Substitutions in a minibinder against a Bacteroidota DUF4286 domain-containing protein

The binder covered a surface built mainly of β-strands, bordered by a helix and by loops bearing acidic residues, on a DUF4286 domain-containing protein from Bacteroidota. The target sequence may represent one domain of that protein.

Target: MNKPGTNEANSSRDEEVAIIYNLTVKVDPFIADRWLQWLLEEHAPEIVKTGCFTDFKVVRLLEVDDSEGPTFAIQYHAASKADYNRYNEIYAADMRKKSFDKWGDRFLAFRSVMQVVK

Starting 72-residue minibinder: SKMGEVTVKIDGKVFHLQVPGVPVTKEMVKAVESLVKIELKKLGVPVNDENIIKIMEAYFKVAEEVRREEKQ

Modelled complex:
């Protein structure tokens, strides 16, 4: 019935589940080139520099309605749920404010949090 | 100006939306509808008028609430 010690060396490093923090963003076509340049050169790198994510990938969605501008998915890879939670608690609001202050309603974002399965 | 958030649940799926507190234009409505359709499809929720309207109504209700709070 008794278990051996439960706080051995692996207590701070339980099995980590990798997380993708995804933003699906529609961007005003008039500013889309400038927005993408800013995202790739400034904003996404700044988000990675928080230490919560290991990298990012940006893709453009094809075969969707582009009449109001292109749609991108920006995916930040976190090595663990704890890393994502730290980003969400400490940095996320400030980063969203920075993007809104710069672009206002000229881009629209939906967020999702996804677990890496493979 | 200010940023709001809304969470909408349909068929057990959760939609998280960033909502700017800006005046609503026809272009914004069309852009939001396009994203709603994309996200419904992504989560495997039927892309139909009922589901689209539910999310869009929640979105623009929060947009109006954020704008109203800025005037207080």
């Amino acid at each position: 019935m008794n278990k051996p010690g439960t706080n051995e060396a692996n207590s701070s490093r339980d099995e980590e589940v990798a997380i993708i923090y995804n933003l699906t963003v529609k961007v005003d076509p008039f500013i889309a080139d400038r927005w993408l340049q800013w995202l790739l050169e400034e904003h996404a790198p700044e988000i990675v520099k928080t230490g919560c994510f290991t990298d990012f990938k940006v893709v453009r969605l094809l075969e969707v309605d582009d009449s109001e501008g292109p749609t991108f998915a920006i995916q930040y890879h976190a090595a663990s749920k704890a890393d994502y939670n730290r980003y969400n608690e400490i940095y996320a609001a400030d980063m969203r404010k920075k993007s809104f202050d710069k672009w206002g309603d000229r881009f629209l974002a939906f967020r999702s949090v996804m677990q890496v399965v493979k | 100006s200010k940023m709001g958030e809304v969470t909408v649940k349909i068929d057990g799926k959760v939609f998280h939306l960033q909502v700017p507190g800006v005046p609503v234009t026809k272009e914004m409505v069309k852009a939001v509808e396009s994203l709603v359709k994309i996200e419904l499809k992504k989560l495997g929720v039927p892309v139909n008028d009922e589901n689209i309207i539910k999310i869009m109504e929640a979105y623009f209700k929060v947009a109006e609430e954020v704008r109203r709070e800025e005037k207080q």

In the starting design, the binder's second strand paired with the backbone of target A109 and R111, while its first helix lay across target T24, K26 and F110. All structures and outcomes described here were computed predictions, not laboratory measurements. Each trial modified the baseline, meaning the best design up to that point, and was compared with it.

Trial 1. M3L replaced a methionine in the binder's first strand that rested against target F100. With leucine present, the binder's hold on the target was predicted to tighten, and the variant became the baseline. Leucine touched the same phenylalanine, so the contacts did not explain the gain, although a less flexible side chain may have settled against the ring more readily.

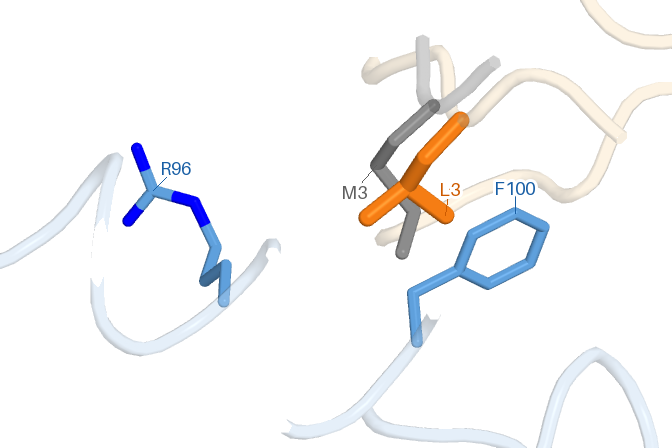
Binder substitution M3L beside target R96 and F100, with the old side chain in gray, the new one in orange and target residues in blue. The close-ups each come from a single predicted structure, whose polar contacts are dashed; a bond that most other predictions lack is treated as absent in the text.

Trial 2. E5I exchanged a first-strand glutamate that formed a salt bridge with target R111. Predicted binding showed a large loss relative to the baseline, and glutamate was kept. Isoleucine made no lasting target contact. Although binder L3 reached target R96, the backbone hydrogen bonds to target A109 and R111 disappeared, and binder P20 left target D105. The charge pair probably helped hold the neighboring strand pairing in place.

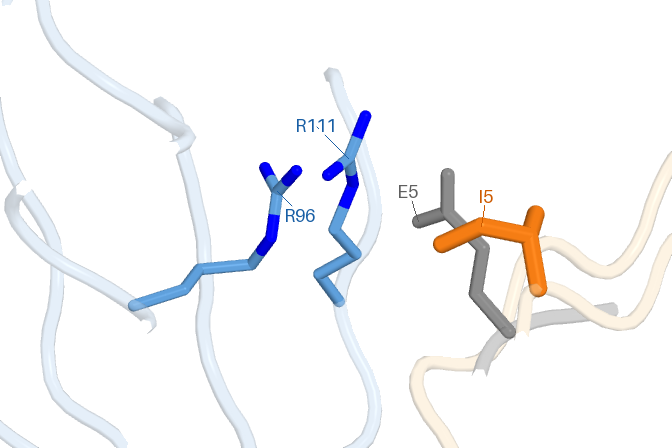
Binder substitution E5I with target R96 and R111.

Trial 3. Q18D altered a second-strand glutamine that leaned on target R96 and shared a backbone hydrogen bond with target A109. When it was modeled, the complex was stabilized, and the substitution was carried forward. Aspartate preserved the backbone bond and added salt bridges to target R96 and R111. A negative charge apparently suited these arginines better than a neutral amide did.

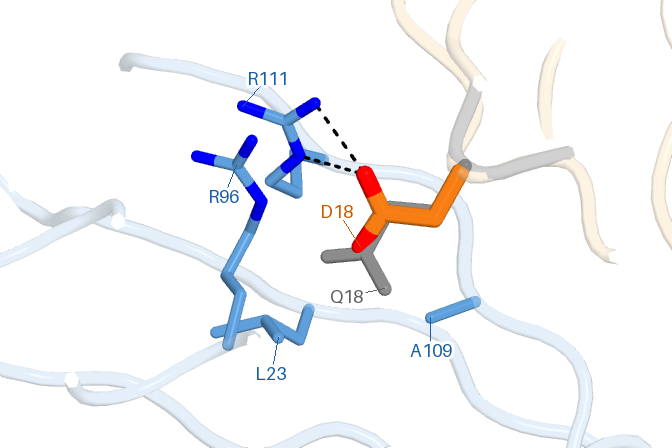
Binder substitution Q18D with target L23, R96, A109 and R111.

Trial 4. L35M and K42L were combined in the first helix, where leucine had touched target T24, K26, L108 and F110 and lysine had hydrogen-bonded to target S112. With both present, the predicted hold tightened, and both entered the baseline. Methionine kept the leucine's partners and extended to target V25 and A109, while binder L42 met target M114. Binder D18 lost its packing against target R111. Broader nonpolar coverage was a plausible cause, but neither substitution was tested alone.

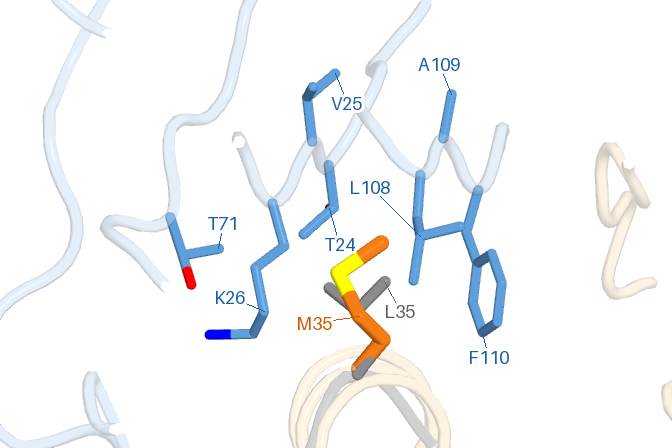
Binder substitution L35M among target T24, V25, K26, L108, A109 and F110.

Trial 5. M28R replaced a first-helix methionine that lay against target L108. Computed binding showed a gain over the baseline, and arginine was adopted. It still touched L108 and formed a salt bridge with target D105 and a hydrogen bond to that residue's backbone, while binder P20 lost contact with L108. A polar side chain may have suited the surroundings of this aspartate better than methionine, whether or not the salt bridge itself was responsible.

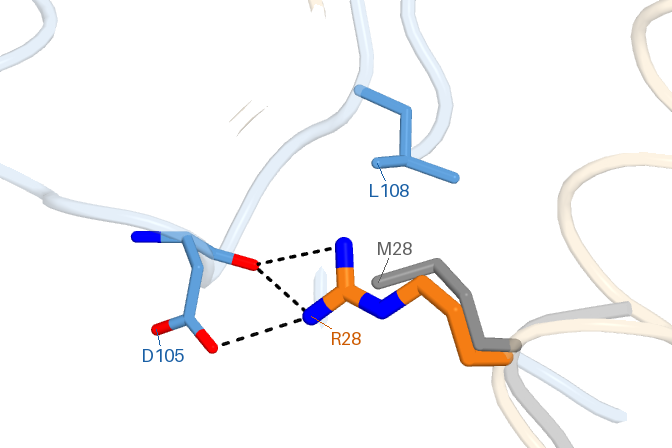
Binder substitution M28R with target D105 and L108.

Trial 6. V24A shortened a binder loop residue that had no persistent contact with the target. The modeled complex was essentially unaffected, and valine stayed. Alanine likewise did not engage the target, which suggested that the position contributed little to the interface.

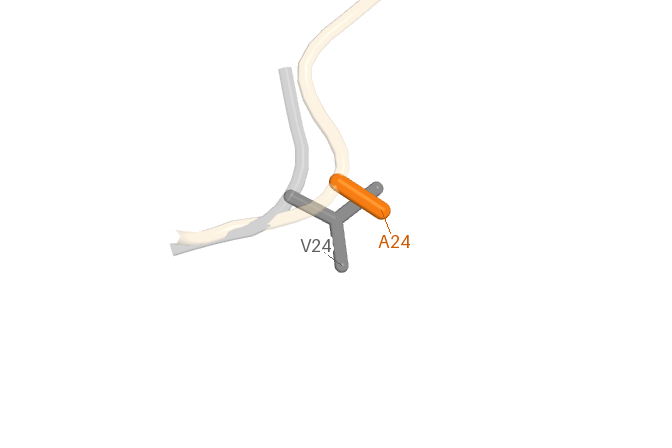
Binder substitution V24A, with no target residue near enough to be drawn.

Trial 7. K30R and S34Q changed the first helix, where lysine had hydrogen-bonded to target S67 and touched E68, and serine had only grazed target K26 and D65. With the pair present, the hold was expected to remain about the same, and neither was retained. Arginine formed a salt bridge with target E68, and glutamine hydrogen-bonded to target K26, D65 and S67. However, binder E27 left target E68 and binder R28 left target L108, losses that may have offset the additions.

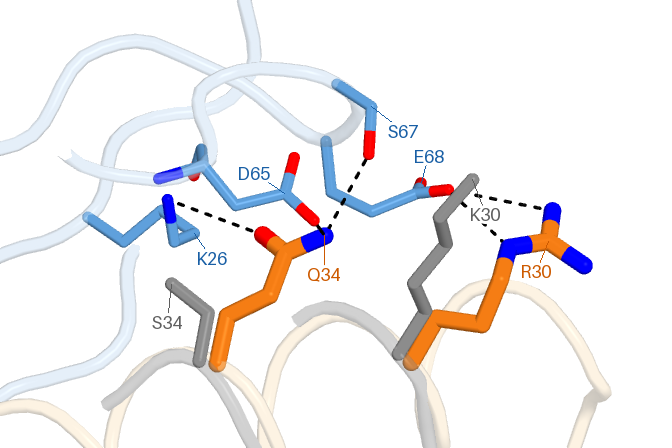
Binder substitutions S34Q and K30R with target K26, D65, S67 and E68.

Trial 8. V36S replaced a first-helix valine that sat against target F110. Predicted binding was on a par with the baseline, which remained unchanged. Serine scarcely reached the ring, and binder E39 lost a hydrogen bond to target S112. Meanwhile, binder S34 bonded to target K26 and binder I38 met target T71, so adjustments along the helix possibly compensated.

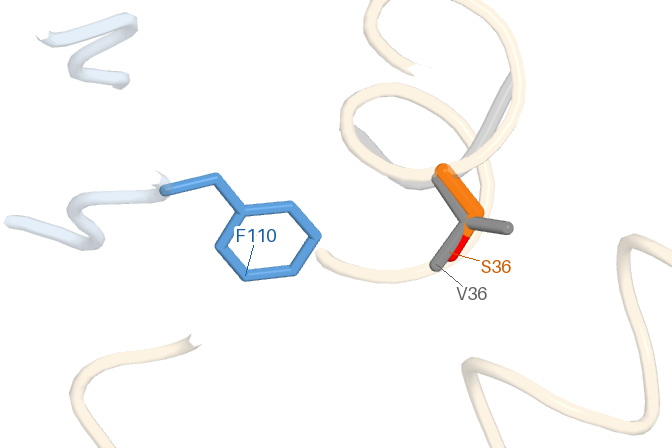
Binder substitution V36S with target F110.

Trial 9. H16Y exchanged a second-strand histidine that lay against target R111 and paired with its backbone. When tyrosine was modeled, the stability of the complex hardly changed, and histidine was kept. Both interactions persisted, as might be expected if this position contributed mostly through its main chain.

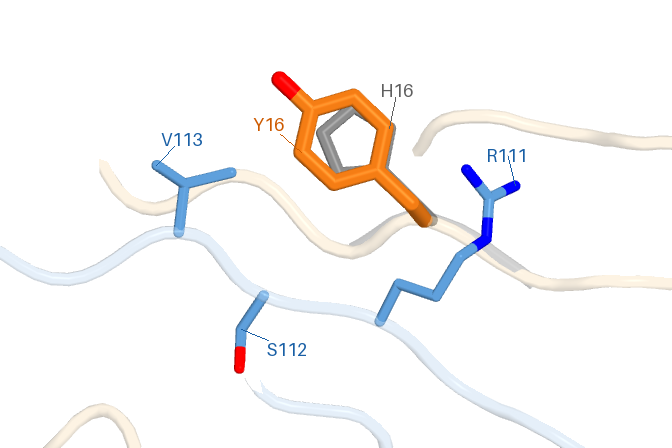
Binder substitution H16Y with target R111, S112 and V113.

Trial 10. K30R, this time alone, replaced the lysine that bonded to target S67 and touched E68. The binder was predicted to hold about as firmly as before, and lysine remained. Arginine gave up the S67 hydrogen bond for a salt bridge with E68, apparently an even exchange at this target loop.

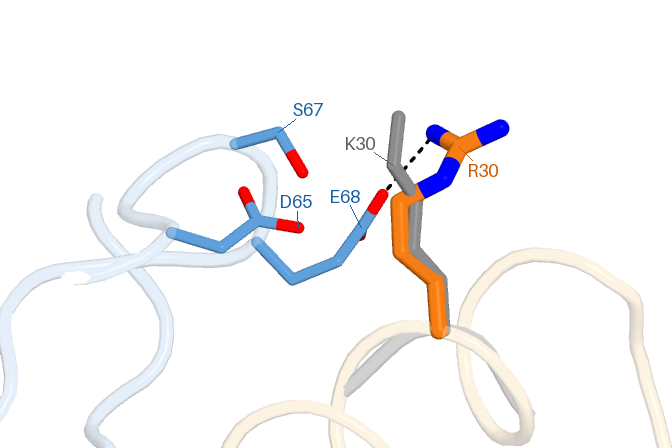
Binder substitution K30R with target D65, S67 and E68.

Trial 11. P20K and L42F replaced a second-strand proline touching target F100 and D105 and the first-helix leucine touching target M114. Computed binding fell below the baseline, and both were discarded. Lysine added target G104 to the proline's partners, and phenylalanine added target N22 to the leucine's. Binder V32 reached target L108, but binder M35 and I38 lost target A109 and L61, respectively. Losing proline's rigidity or accommodating a bulky ring could have shifted the binder, and the trial did not separate these possibilities.

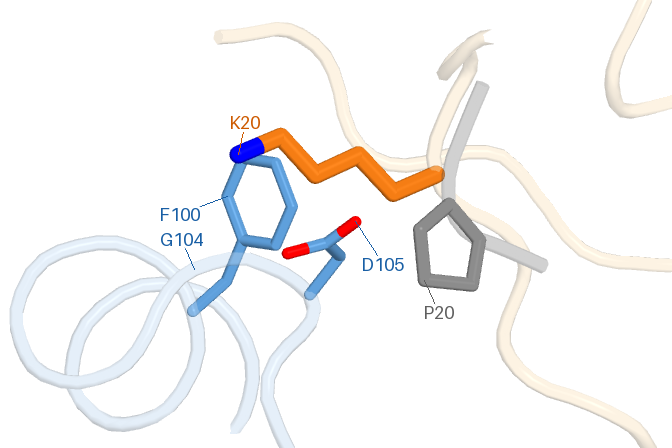
Binder substitution P20K with target F100, G104 and D105.

Trial 12. E27K, S34Q and V36S were made together in the first helix. Glutamate had rested against target E68, serine had brushed target K26 and D65, and valine had contacted target F110. The modeled complex was stabilized, and all three were carried forward. Lysine formed a salt bridge with target E68, glutamine hydrogen-bonded to target K26, D65 and S67, and the new serine only skimmed F110. Among other shifts, binder L3 reached target R96 and binder I38 moved from target L61 to T71. Since S34Q and V36S had brought no gain in trials 7 and 8, relief of charge repulsion near E68 was the likeliest explanation, although E27K was not isolated.

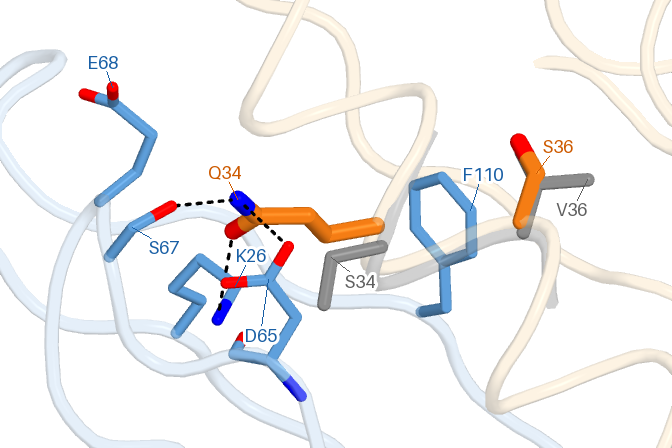
Binder substitutions S34Q and V36S with target K26, D65, S67, E68 and F110.

Trial 13. R28Q, E39D and L42V shortened three first-helix side chains. Arginine had engaged target D105, glutamate had hydrogen-bonded to target T24 and touched F110, and leucine had rested on target M114. With these substitutions present, the predicted hold loosened greatly, and none was kept. Glutamine found no stable partner, aspartate retained F110 but lost the T24 bond, and valine only just reached T24 and M114. Binder M35 also left target A109. Reduced reach probably mattered, but each substitution's share was unresolved.

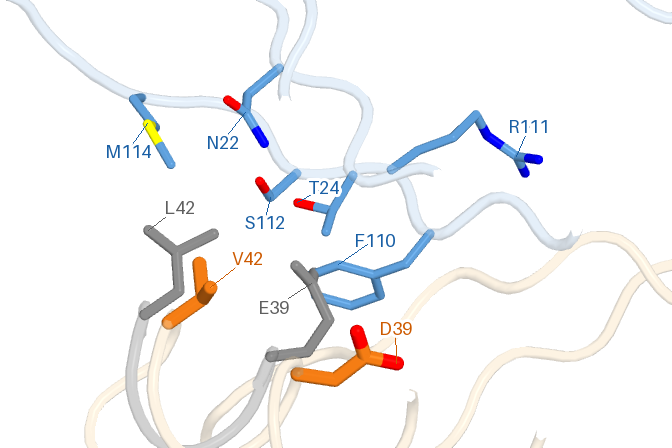
Binder substitutions E39D and L42V with target N22, T24, F110, S112 and M114.

Trial 14. K30S and A31V altered adjacent first-helix residues that both touched target E68. The predicted result for binding was parity with the baseline, so neither was adopted. Serine hydrogen-bonded to E68, and valine touched both E68 and target L108. Binder K27 switched its salt bridge from target E68 to target D28. This region seemed to accept several comparable arrangements.

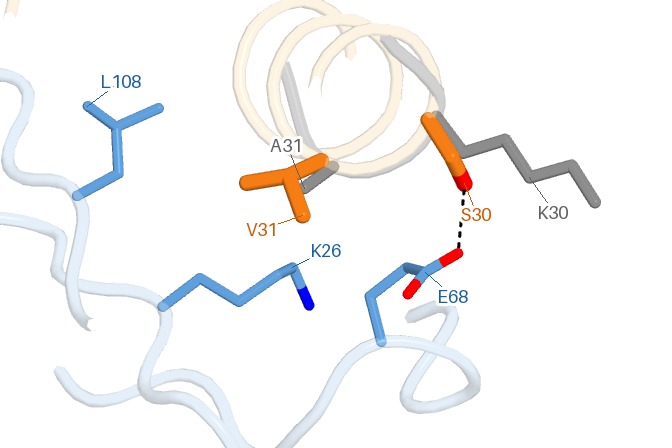
Binder substitutions A31V and K30S with target K26, E68 and L108.

Trial 15. A31S and S36K replaced the first-helix alanine against target E68 and the serine at the fringe of target F110. When they were modeled, the complex was strongly destabilized, and the baseline stood. Binder S31 made only glancing contacts and binder K36 made none that lasted. The helix gained some packing on target L108 and F110, but binder L3 and E5 lost target R96, and binder H16 lost its backbone bond to target R111. Added polarity or charge near the nonpolar patch may have displaced the binder, though neither substitution could be blamed individually.

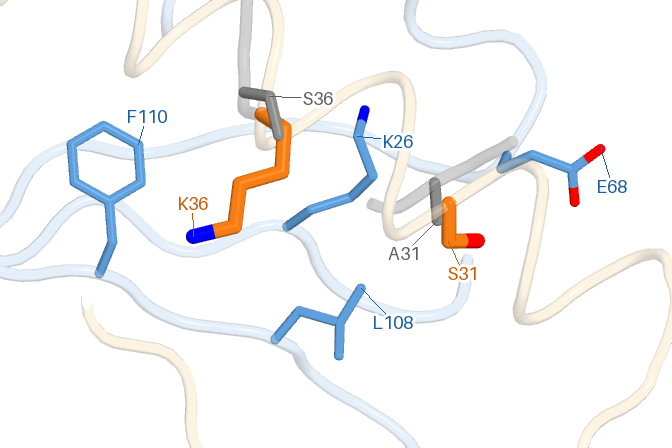
Binder substitutions A31S and S36K with target K26, E68, L108 and F110.

Trial 16. R28H and K30R exchanged the first-helix arginine paired with target D105 and the lysine lying against target E68. With both present, the predicted hold was about unchanged, and neither was retained. Histidine touched target L108 instead of D105, and binder R30 formed a salt bridge with E68. Binder P20 also reached L108, and binder E39 bonded to target S112. The D105 salt bridge therefore appeared replaceable when other contacts formed.

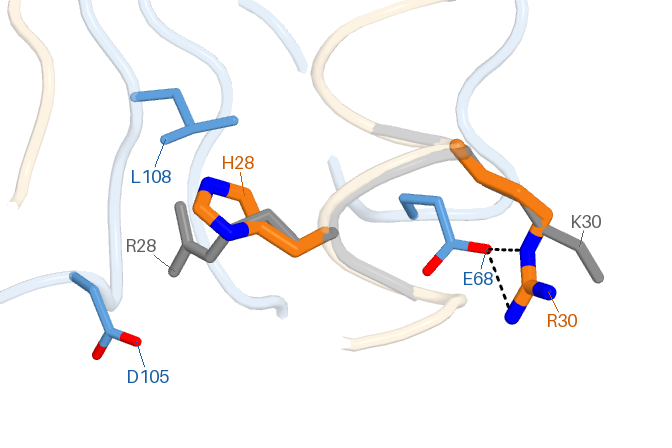
Binder substitutions R28H and K30R with target E68, D105 and L108.

Trial 17. Y59W enlarged a tyrosine in the binder's second helix that contacted target F110. Computed binding roughly matched the baseline, and tyrosine stayed. Tryptophan spanned target L108 and F110, while binder K27 gained packing on target E68 and binder E39 bonded to target S112. The added contacts brought no evident benefit, perhaps because tyrosine already covered F110 adequately.

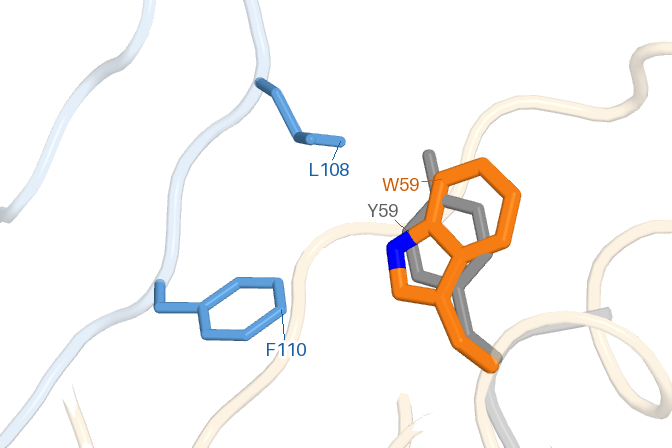
Binder substitution Y59W with target L108 and F110.

The best design overall emerged from trial 12 and carried M3L, Q18D, E27K, M28R, S34Q, L35M, V36S and K42L. Its predicted binding was far better than that of the starting design, and its interface was modeled with confidence.

Final design: SKLGEVTVKIDGKVFHLDVPGVPVTKKRVKAVEQMSKIELKLLGVPVNDENIIKIMEAYFKVAEEVRREEKQ

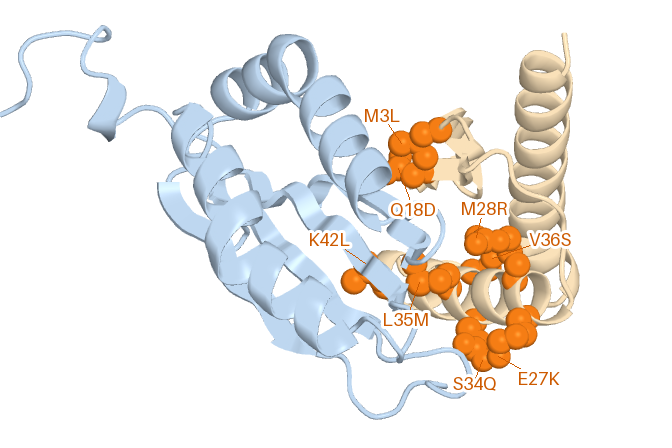
The whole final complex, with the target in pale blue, the binder in pale orange and side chains that differ from the start as orange spheres.

On the binder's strands, the predictions favored backbone pairing from positions 16 and 18 to target R111 and A109, supported by acidic side chains at 5 and 18 facing target R96 and R111. They preferred leucine to methionine at binder position 3, against target F100, and accepted either histidine or tyrosine at 16.

Along the first helix, the favored design placed methionine at 35 across the target's strands, glutamate at 39 within reach of target T24, and leucine at 42 against target M114. Toward the target's acidic loops it offered lysine at 27, arginine at 28 and glutamine at 34. Of these helix choices, only arginine at 28 was tested alone, and histidine did about as well there alongside K30R. Binder positions 24, 30 and 59 tolerated the alternatives tried.

The predictions most clearly disfavored replacing the acid at binder position 5 with isoleucine. They also disfavored, as combinations, shortening 28, 39 and 42, pairing lysine at 20 with phenylalanine at 42, and pairing serine at 31 with lysine at 36. Additional contacts did not reliably improve predicted binding, and two of the largest losses coincided with disruption of the strand pairing.